Reading an antibody interface with the OCT domain of Obg

A phenylalanine in a helix, flanked in sequence by a methionine and an aspartate, is the landmark of this site on the OCT domain of the GTPase Obg from Desulfitobacterium hafniense. The binder is an antibody Fv. Every structure and every effect on binding described here is computed, not measured.

Target sequence: TQASAPHRFELTREGDFFVVSGKEVEKHVQMTMFDREDGLYRFQNILKAMGIERALLDEGIKVGDKVRIAGIEFEWEE

Starting design: VH: EVQLVESGGGLVKPGGSLKLSCAASGFTFSSYDMSWVRQTPEKRLELVAHIFIDESIKYYPDTVKGRFTISRDNAKNTLYLQMSSLKSEDTAMYYCTRLDSDDRVFDYWGQGTTLTVSS VL: DIVMTQSHKFMSTSVGDRVSITCKASQDIGDYLAWYQQRPGQSPKLLIYSASNRYTGVPDRFTGSGSGTDFTFTISSVQAEDLAVYYCQQGGLLPITFGGGTKLEIK

Predicted starting complex, target first:
């Protein structure tokens, strides 16, 4: 839909993966400490703020589906 | 005493597949991130797969994405690397490594297992 | 990806000499810098973490210094067993990356 910041990210499909790309999201991955207890929560909040979660839901993502962003792969939860 | 013992290396033709294993002992395996680091014939080191304590989260560089799959079995204290669509550039010594996440260093390395991809 | 540059691929020294190996990061990595030693036929072994802290059991002749982008690893009095390749590694930004290695040759 409309109220978007153009070119913040692109969403594509590669095999079984929903693939998210873009300079901004890739930098957030680079700076995220996924090995710390709150790292994934902080990353998920960034995805929400960028509209990525909404875009994934609109593309039909379900629990257990695979997501790839800047080399990080995870299974969709929630 | 922390031990990491890799196995499963060998000679494979381009396009082939191979699965590496790493038996871990001497520490609480499920409490650590684990990685595969390879060393090329030119002696360069590169991270080729990383699996987090949350084993659903993984990292792969572009050079291996879609071809390599890291996994862990915490009940068996075993780390795996499934490799497919192998290329000559994948020829290397593959090390199983443990990450110390506070300092982000690899504090223990196995002896390595060799993969040779050659026609 | 953060490029870690070790400007010398080879260095030659004599037993008893002081030698320093440099490592430069393409971006500020704070003090998340490690040094590894790999002797011939062996796996890499962690020597230094957080730029300047010796790992357990590492002799005090091995020291590290620096922060940000410029780092130095020093052996204060080289021993024959120090023949090895030395690698720096950054952990400040994902993904973790290594320098190209510096082979120390002992005359």
């Amino acid at each position: 839909t409309q109220a978007s910041a153009p070119h913040r990210f692109e969403l594509t499909r590669e095999g079984d993966f929903f693939v998210v790309s873009g300079k901004e999201v890739e930098k957030h991955v680079q700076m995220t400490m996924f090995d710390r207890e709150d790292g994934l929560y902080r990353f998920q909040n960034i995805l929400k703020a960028m509209g990525i979660e909404r875009a994934l839901l609109d593309e039909g993502i379900k629990v257990g589906d695979k997501v790839r962003i800047a080399g990080i792969e995870f299974e969709w939860e929630e | 005493e922390v031990q990491l013992v890799e196995s499963g290396g060998g000679l494979v033709k381009p396009g082939g597949s191979l699965k590496l294993s790493c038996a871990a002992s001497g520490f609480t395996f499920s409490s650590y991130d684990m990685s595969w680091v390879r060393q090329t014939p030119e002696k360069r080191l590169e991270l080729v797969a990383h699996i987090f304590i949350d084993e659903s989260i993984k990292y792969y560089p572009d050079t291996v994405k879609g071809r390599f799959t890291i996994s862990r079995d915490n009940a068996k204290n075993t780390l795996y690397l499934q490799m497919s669509s192998l290329k000559s550039e994948d020829t290397a010594m593959y090390y199983c490594t443990r990450l110390d996440s506070d300092d982000r260093v690899f504090d223990y390395w196995g002896q390595g297992t060799t993969l040779t991809v050659s026609s | 990806d953060i490029v870690m540059t070790q400007s010398h691929k080879f260095m030659s020294t004599s037993v008893g000499d002081r030698v320093s190996i440099t490592c430069k990061a393409s971006q500020d990595i704070g003090d998340y810098l490690a040094w590894y030693q790999q002797r011939p036929g062996q796996s890499p072994k962690l020597l230094i973490y957080s730029a300047s802290n010796r790992y357990t059991g590492v002799p005090d002749r091995f020291t590290g210094s620096g922060s940000g982008t410029d780092f130095t690893f020093t052996i204060s009095s080289v021993q024959a067993e120090d023949l090895a390749v030395y690698y720096c590694q950054q952990g400040g930004l994902l993904p973790i990356t290594f320098g190209g290695g510096t082979k120390l040759e002992i005359k």

Numbering is sequential along each chain and follows no antibody scheme. Binder residues are marked VH or VL, and unmarked residues belong to the target. Each trial is compared with the parent, the best design so far.

1. What do VH F52L and S56V do in CDR-H2? Predicted binding is greatly reduced, so the parent stays. In the parent, VH Phe52 lies against Phe34, Asp35 and Ile72, and VH Ser56 meets Glu75. The variant cannot be placed reliably on the target. Losing the aromatic ring may matter, but neither substitution is tested alone.

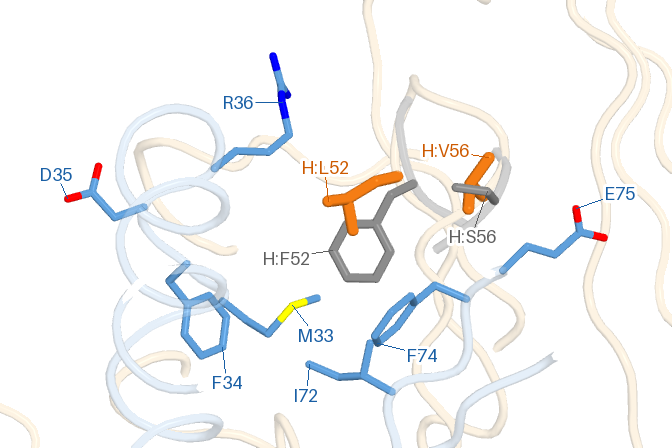
VH F52L and S56V near Phe34, Ile72 and Glu75, with old side chains gray, new ones orange and target residues blue. These views use one predicted model apiece and draw its polar contacts as dashes; the text goes by what most predictions agree on, which may be fewer bonds.

2. How does VH S56N fare alongside VL L93M in CDR-L3? The modelled interface improves, and both carry forward. Where serine simply rests on Glu75, VH Asn56 also reaches Phe74 and hydrogen-bonds to the Glu75 backbone and to Glu77. VL Met93 settles against Gln30 and Met31, which leucine only grazes. VH Asp33 also loses its like-charge approach to Asp35. Either substitution could supply the gain.

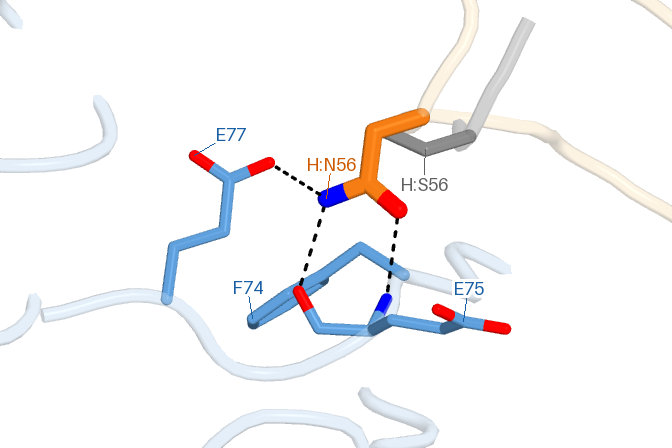
VH S56N with Phe74, Glu75 and Glu77.

3. What follows from VH Y59N in CDR-H2 with VH R104F in CDR-H3? The pair comes out far behind in the prediction and is dropped. The parent sets VH Tyr59 against Gly71 and Ile72, and VH Arg104 against Met33. With no dependable model of the variant, contacts cannot apportion the loss.

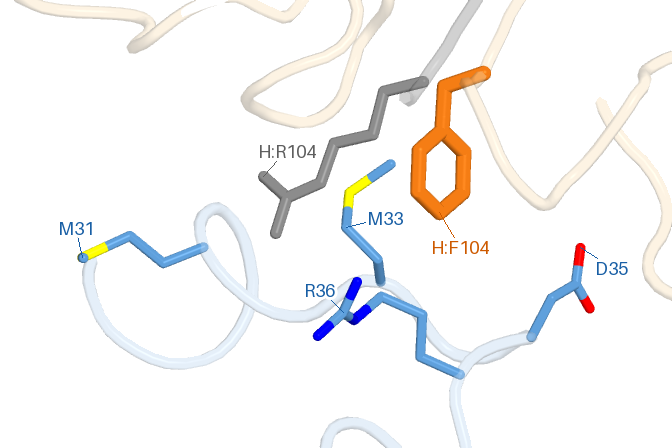
VH R104F with Met31, Met33, Asp35 and Arg36.

4. Does VH I57Y in CDR-H2 make a difference? The modelled interaction gets stronger, and this becomes the parent. Isoleucine contacts Leu40, while tyrosine keeps that contact and adds Phe43 and Phe74. The larger ring seems to suit a hydrophobic patch spanning helix and strand.

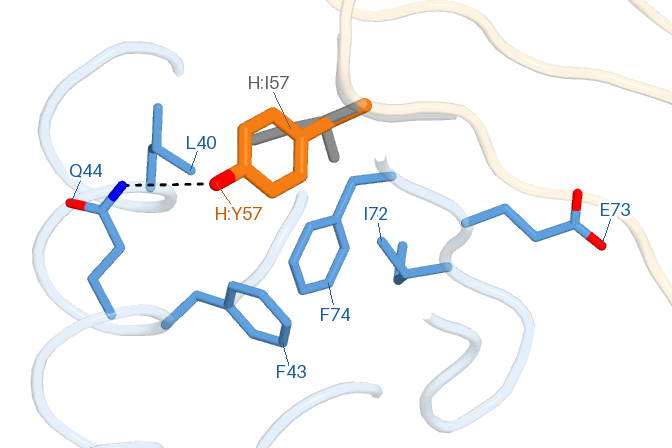
VH I57Y with Leu40, Phe43 and Phe74.

5. And VH Y57L at the same position? It is inferior by the score, so tyrosine stays. Leucine retains Phe74 but gives up Leu40 and Phe43. Like the isoleucine result, this suggests that the patch calls for an aromatic ring's reach as well as hydrophobicity.

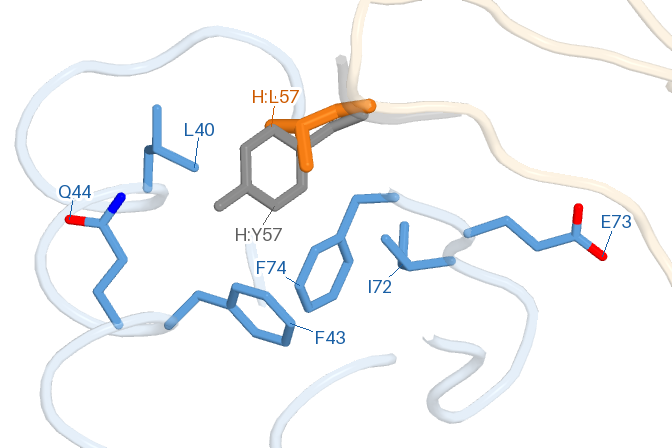
VH Y57L with Leu40, Phe43 and Phe74.

6. What happens with VH N56F? The modelled interface deteriorates sharply, and asparagine is kept. Phenylalanine covers Phe74, Glu75 and Glu77, but its side chain cannot reproduce the hydrogen bonds to the Glu75 backbone and Glu77. Packing apparently cannot replace polar bonding along this acidic stretch.

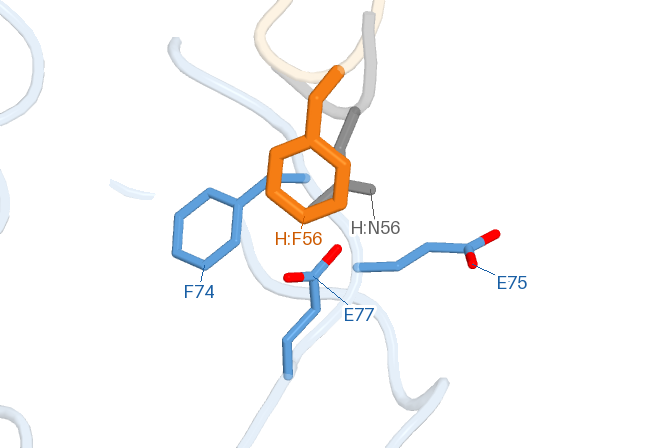
VH N56F with Phe74, Glu75 and Glu77.

7. How does CDR-H2 respond to VH K58F? Predicted binding is much reduced, and lysine remains. The backbone hydrogen bond with Glu73 survives, and the ring adds packing there. However, VH Asn56 loses Phe74 and its bond to the Glu75 backbone, so the cost may lie in disturbing a neighbour.

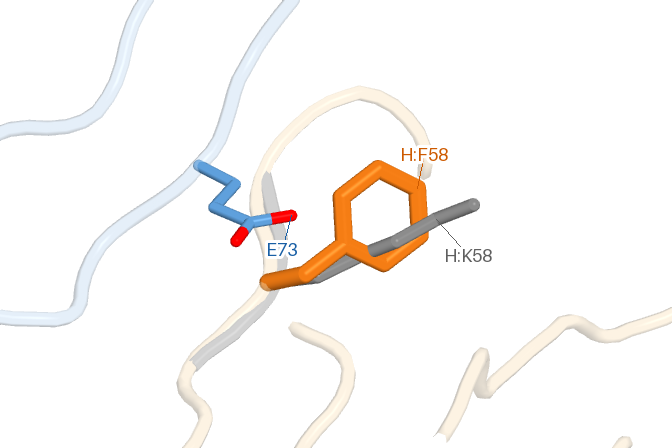
VH K58F beside Glu73.

8. What does VL G92H do in CDR-L3? Predicted binding is essentially unchanged, and the parent stands. Histidine, like glycine, only brushes Met31. A salt bridge appears between VH Asp102 and Arg36, with no evident net benefit.

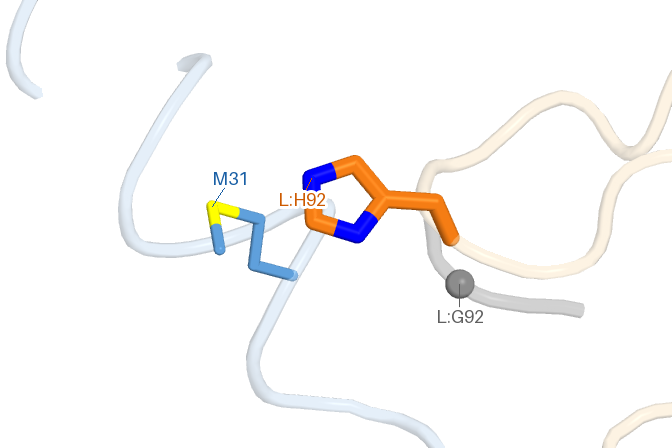
VL G92H beside Met31.

9. Where does VH D33L in CDR-H1 leave the design? It comes out ahead in the prediction and is adopted. Aspartate scarcely reaches Phe34, whereas leucine rests against it, plausibly a better partner for a nonpolar ring. VH Ser101 also gains packing with Phe34, and VH Tyr57 with Met33. The losses include the backbone bond from VH Tyr60 to Gly71 and the contact of VL Met93 with Met31.

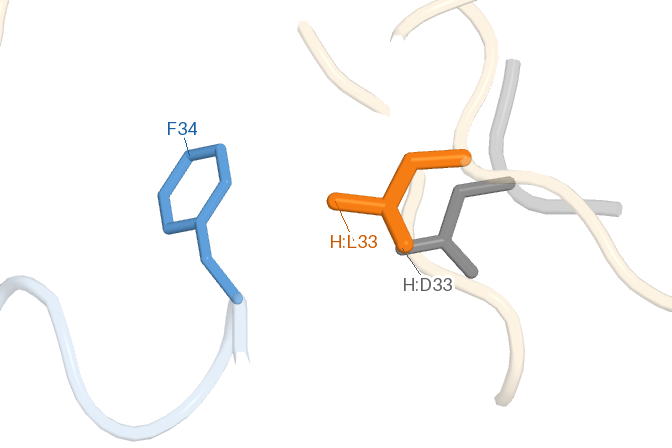
VH D33L beside Phe34.

10. What is the effect of VL G92F? The modelled interaction gets weaker, so glycine stays. The ring makes fuller contact with Met31, and backbone bonds to Gly71 and Gln30 return elsewhere. Yet VH Leu33 loses Phe34, and VH Tyr57 loses Met33 and Ile72. That hydrophobic packing appears to be worth more than the gains.

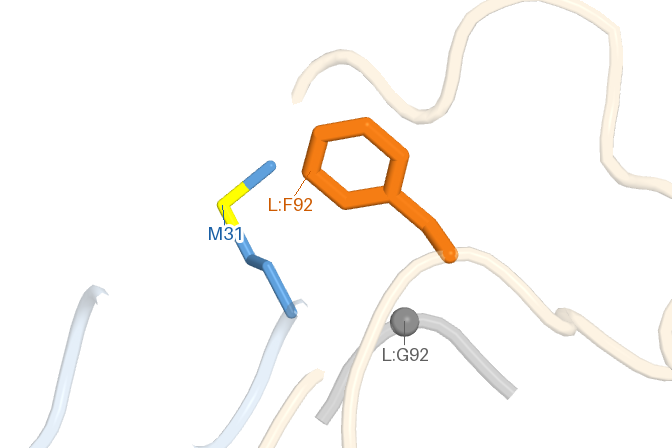
VL G92F beside Met31.

11. What comes of combining VH S101P and D102G with VL G30D and G91A? The combination is superior by the score, and all four carry forward. In CDR-H3, VH Ser101 packs against Phe34 and hydrogen-bonds to its backbone. Proline only skims it, but VH Gly102 now bonds to Phe34 backbone to backbone, where aspartate hardly makes contact. Rigid proline beside flexible glycine may reshape the loop, though no substitution is isolated. Before and after, VL position 30 has no stable contact and VL position 91 only grazes Met31.

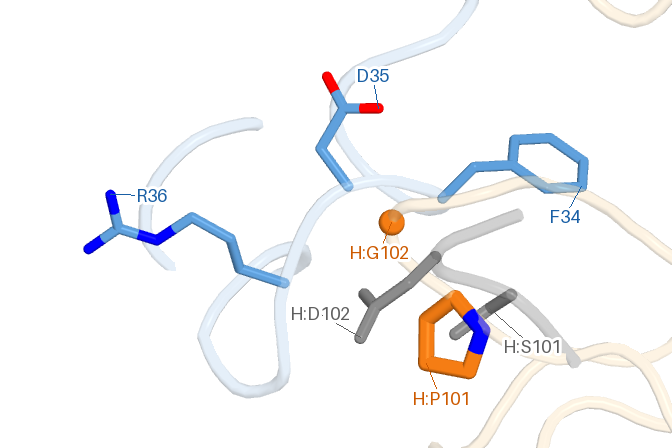
VH S101P and D102G with Phe34, Asp35 and Arg36.

12. Does VH Y59F alter anything? The design comes out about level in the prediction, and tyrosine is retained. Either ring lies against Gly71, which suggests that the hydroxyl contributes little.

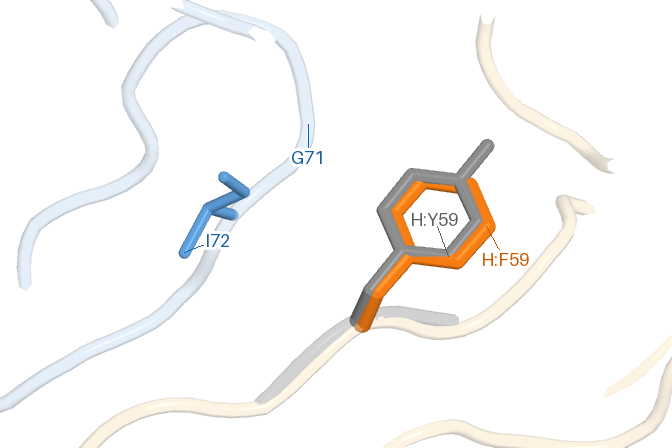
VH Y59F with Gly71 and Ile72.

13. How do VH N56R and VL A91W fare together? They are far inferior by the score and are discarded. Arginine forms a salt bridge with Glu77 but gives up asparagine's hydrogen bonds and its packing with Phe74 and Glu75. VL Trp91 reaches Phe34, while VH Gly102 loses its backbone bond there and VH Arg104 loses Met31 and Phe34. The bulky indole may crowd CDR-H3, but either substitution could be responsible.

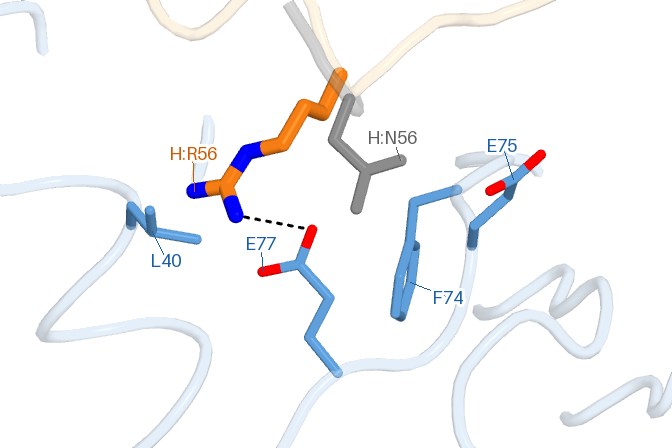
VH N56R with Phe74, Glu75 and Glu77.

14. What results from VH L33D, E55P and P101I with VL I29V? The modelled interface deteriorates greatly, and none is kept. VH Asp33 lacks leucine's contact with Phe34. VH Ile101 gains packing there, but the backbone bond from VH Gly102 disappears. VH position 55 and VL position 29 make no lasting contact in either form. The losses around Phe34 are a plausible cause, despite new hydrogen bonds to Gln44 and Gly71, but the four effects cannot be separated.

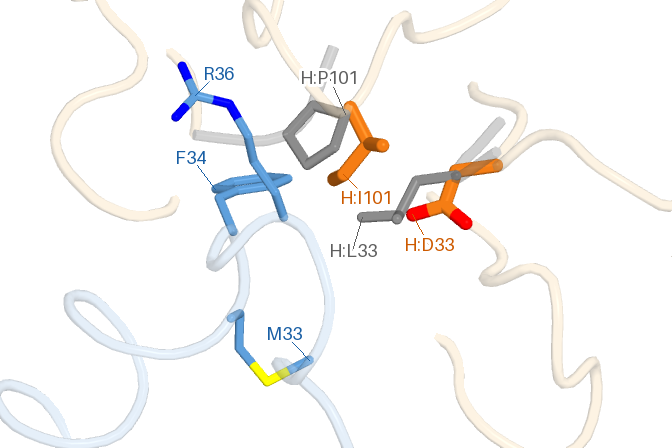
VH P101I and L33D with Met33, Phe34 and Arg36.

15. What does VH R104Y do on its own? The modelled interaction gets much weaker, and arginine stays. In the parent, VH Arg104 lies along Met31 and Phe34 and forms a salt bridge with Asp35. The variant has no trustworthy placement. The earlier phenylalanine variant also falls far behind, consistent with a need for a long, positively charged side chain.

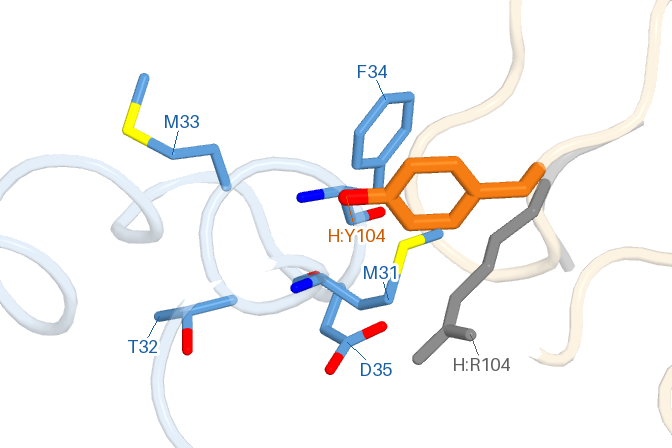
VH R104Y laid onto the parent's pose, with Met31, Phe34 and Asp35.

16. How does VH Y57D compare? It comes out far behind in the prediction, so tyrosine remains. VH Tyr57 nestles among Met33, Leu40, Phe43, Ile72 and Phe74, whereas the variant's position on the target is uncertain. A short, charged side chain would probably leave this patch unfilled and be costly to bury.

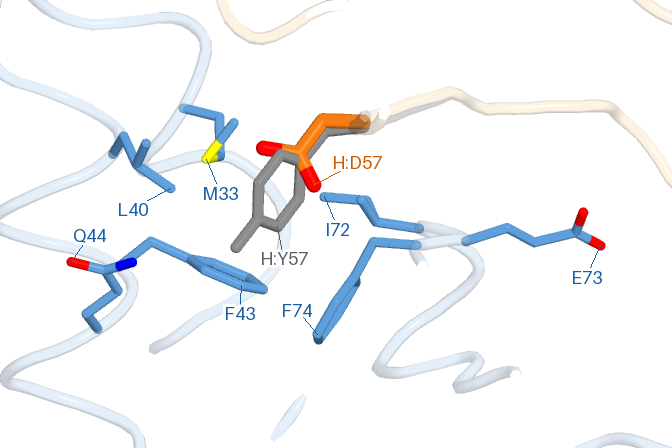
VH Y57D laid onto the parent's pose, with Met33, Leu40, Phe43, Ile72 and Phe74.

The best design overall comes from trial 11, and its predicted binding is greatly improved over the start. It carries VH D33L, S56N, I57Y, S101P and D102G, with VL G30D, G91A and L93M.

Final design: VH: EVQLVESGGGLVKPGGSLKLSCAASGFTFSSYLMSWVRQTPEKRLELVAHIFIDENYKYYPDTVKGRFTISRDNAKNTLYLQMSSLKSEDTAMYYCTRLDPGDRVFDYWGQGTTLTVSS VL: DIVMTQSHKFMSTSVGDRVSITCKASQDIDDYLAWYQQRPGQSPKLLIYSASNRYTGVPDRFTGSGSGTDFTFTISSVQAEDLAVYYCQQAGMLPITFGGGTKLEIK

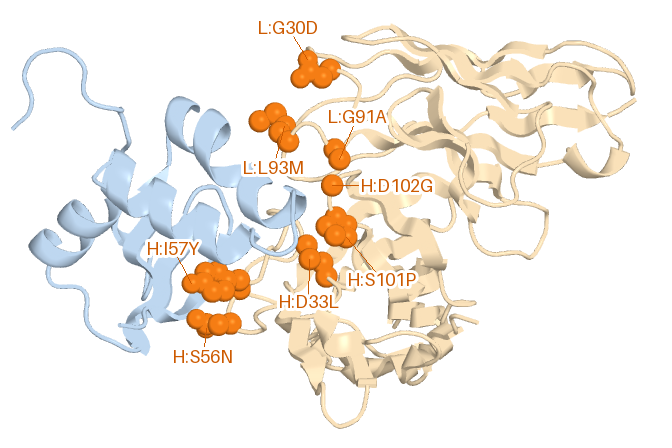
The whole final complex, with the target pale blue, the binder pale orange and side chains that differ from the start as orange spheres.

The predictions favor a binder that surrounds Phe34 with largely nonpolar packing, here from VH Leu33, His50, Phe52 and Leu99 and VL Leu94, while VH Gly102 bonds to its backbone. They favor arginine at VH 104 beside Asp35, and tyrosine at VH 57 for the patch around Leu40, Phe43 and Phe74. Along the target strand, they favor a compact hydrogen-bonding asparagine at VH 56, with VH Lys58 pairing its backbone with Glu73. Tyrosine and phenylalanine serve about equally at VH 59.

The predictions argue against aliphatic or acidic replacements for VH Tyr57, and against the aromatic rings tried at VH 56, 58 and 104. They also advise caution with bulk at VL 91 and 92, where a new contact can come at the expense of the VH contacts around Phe34.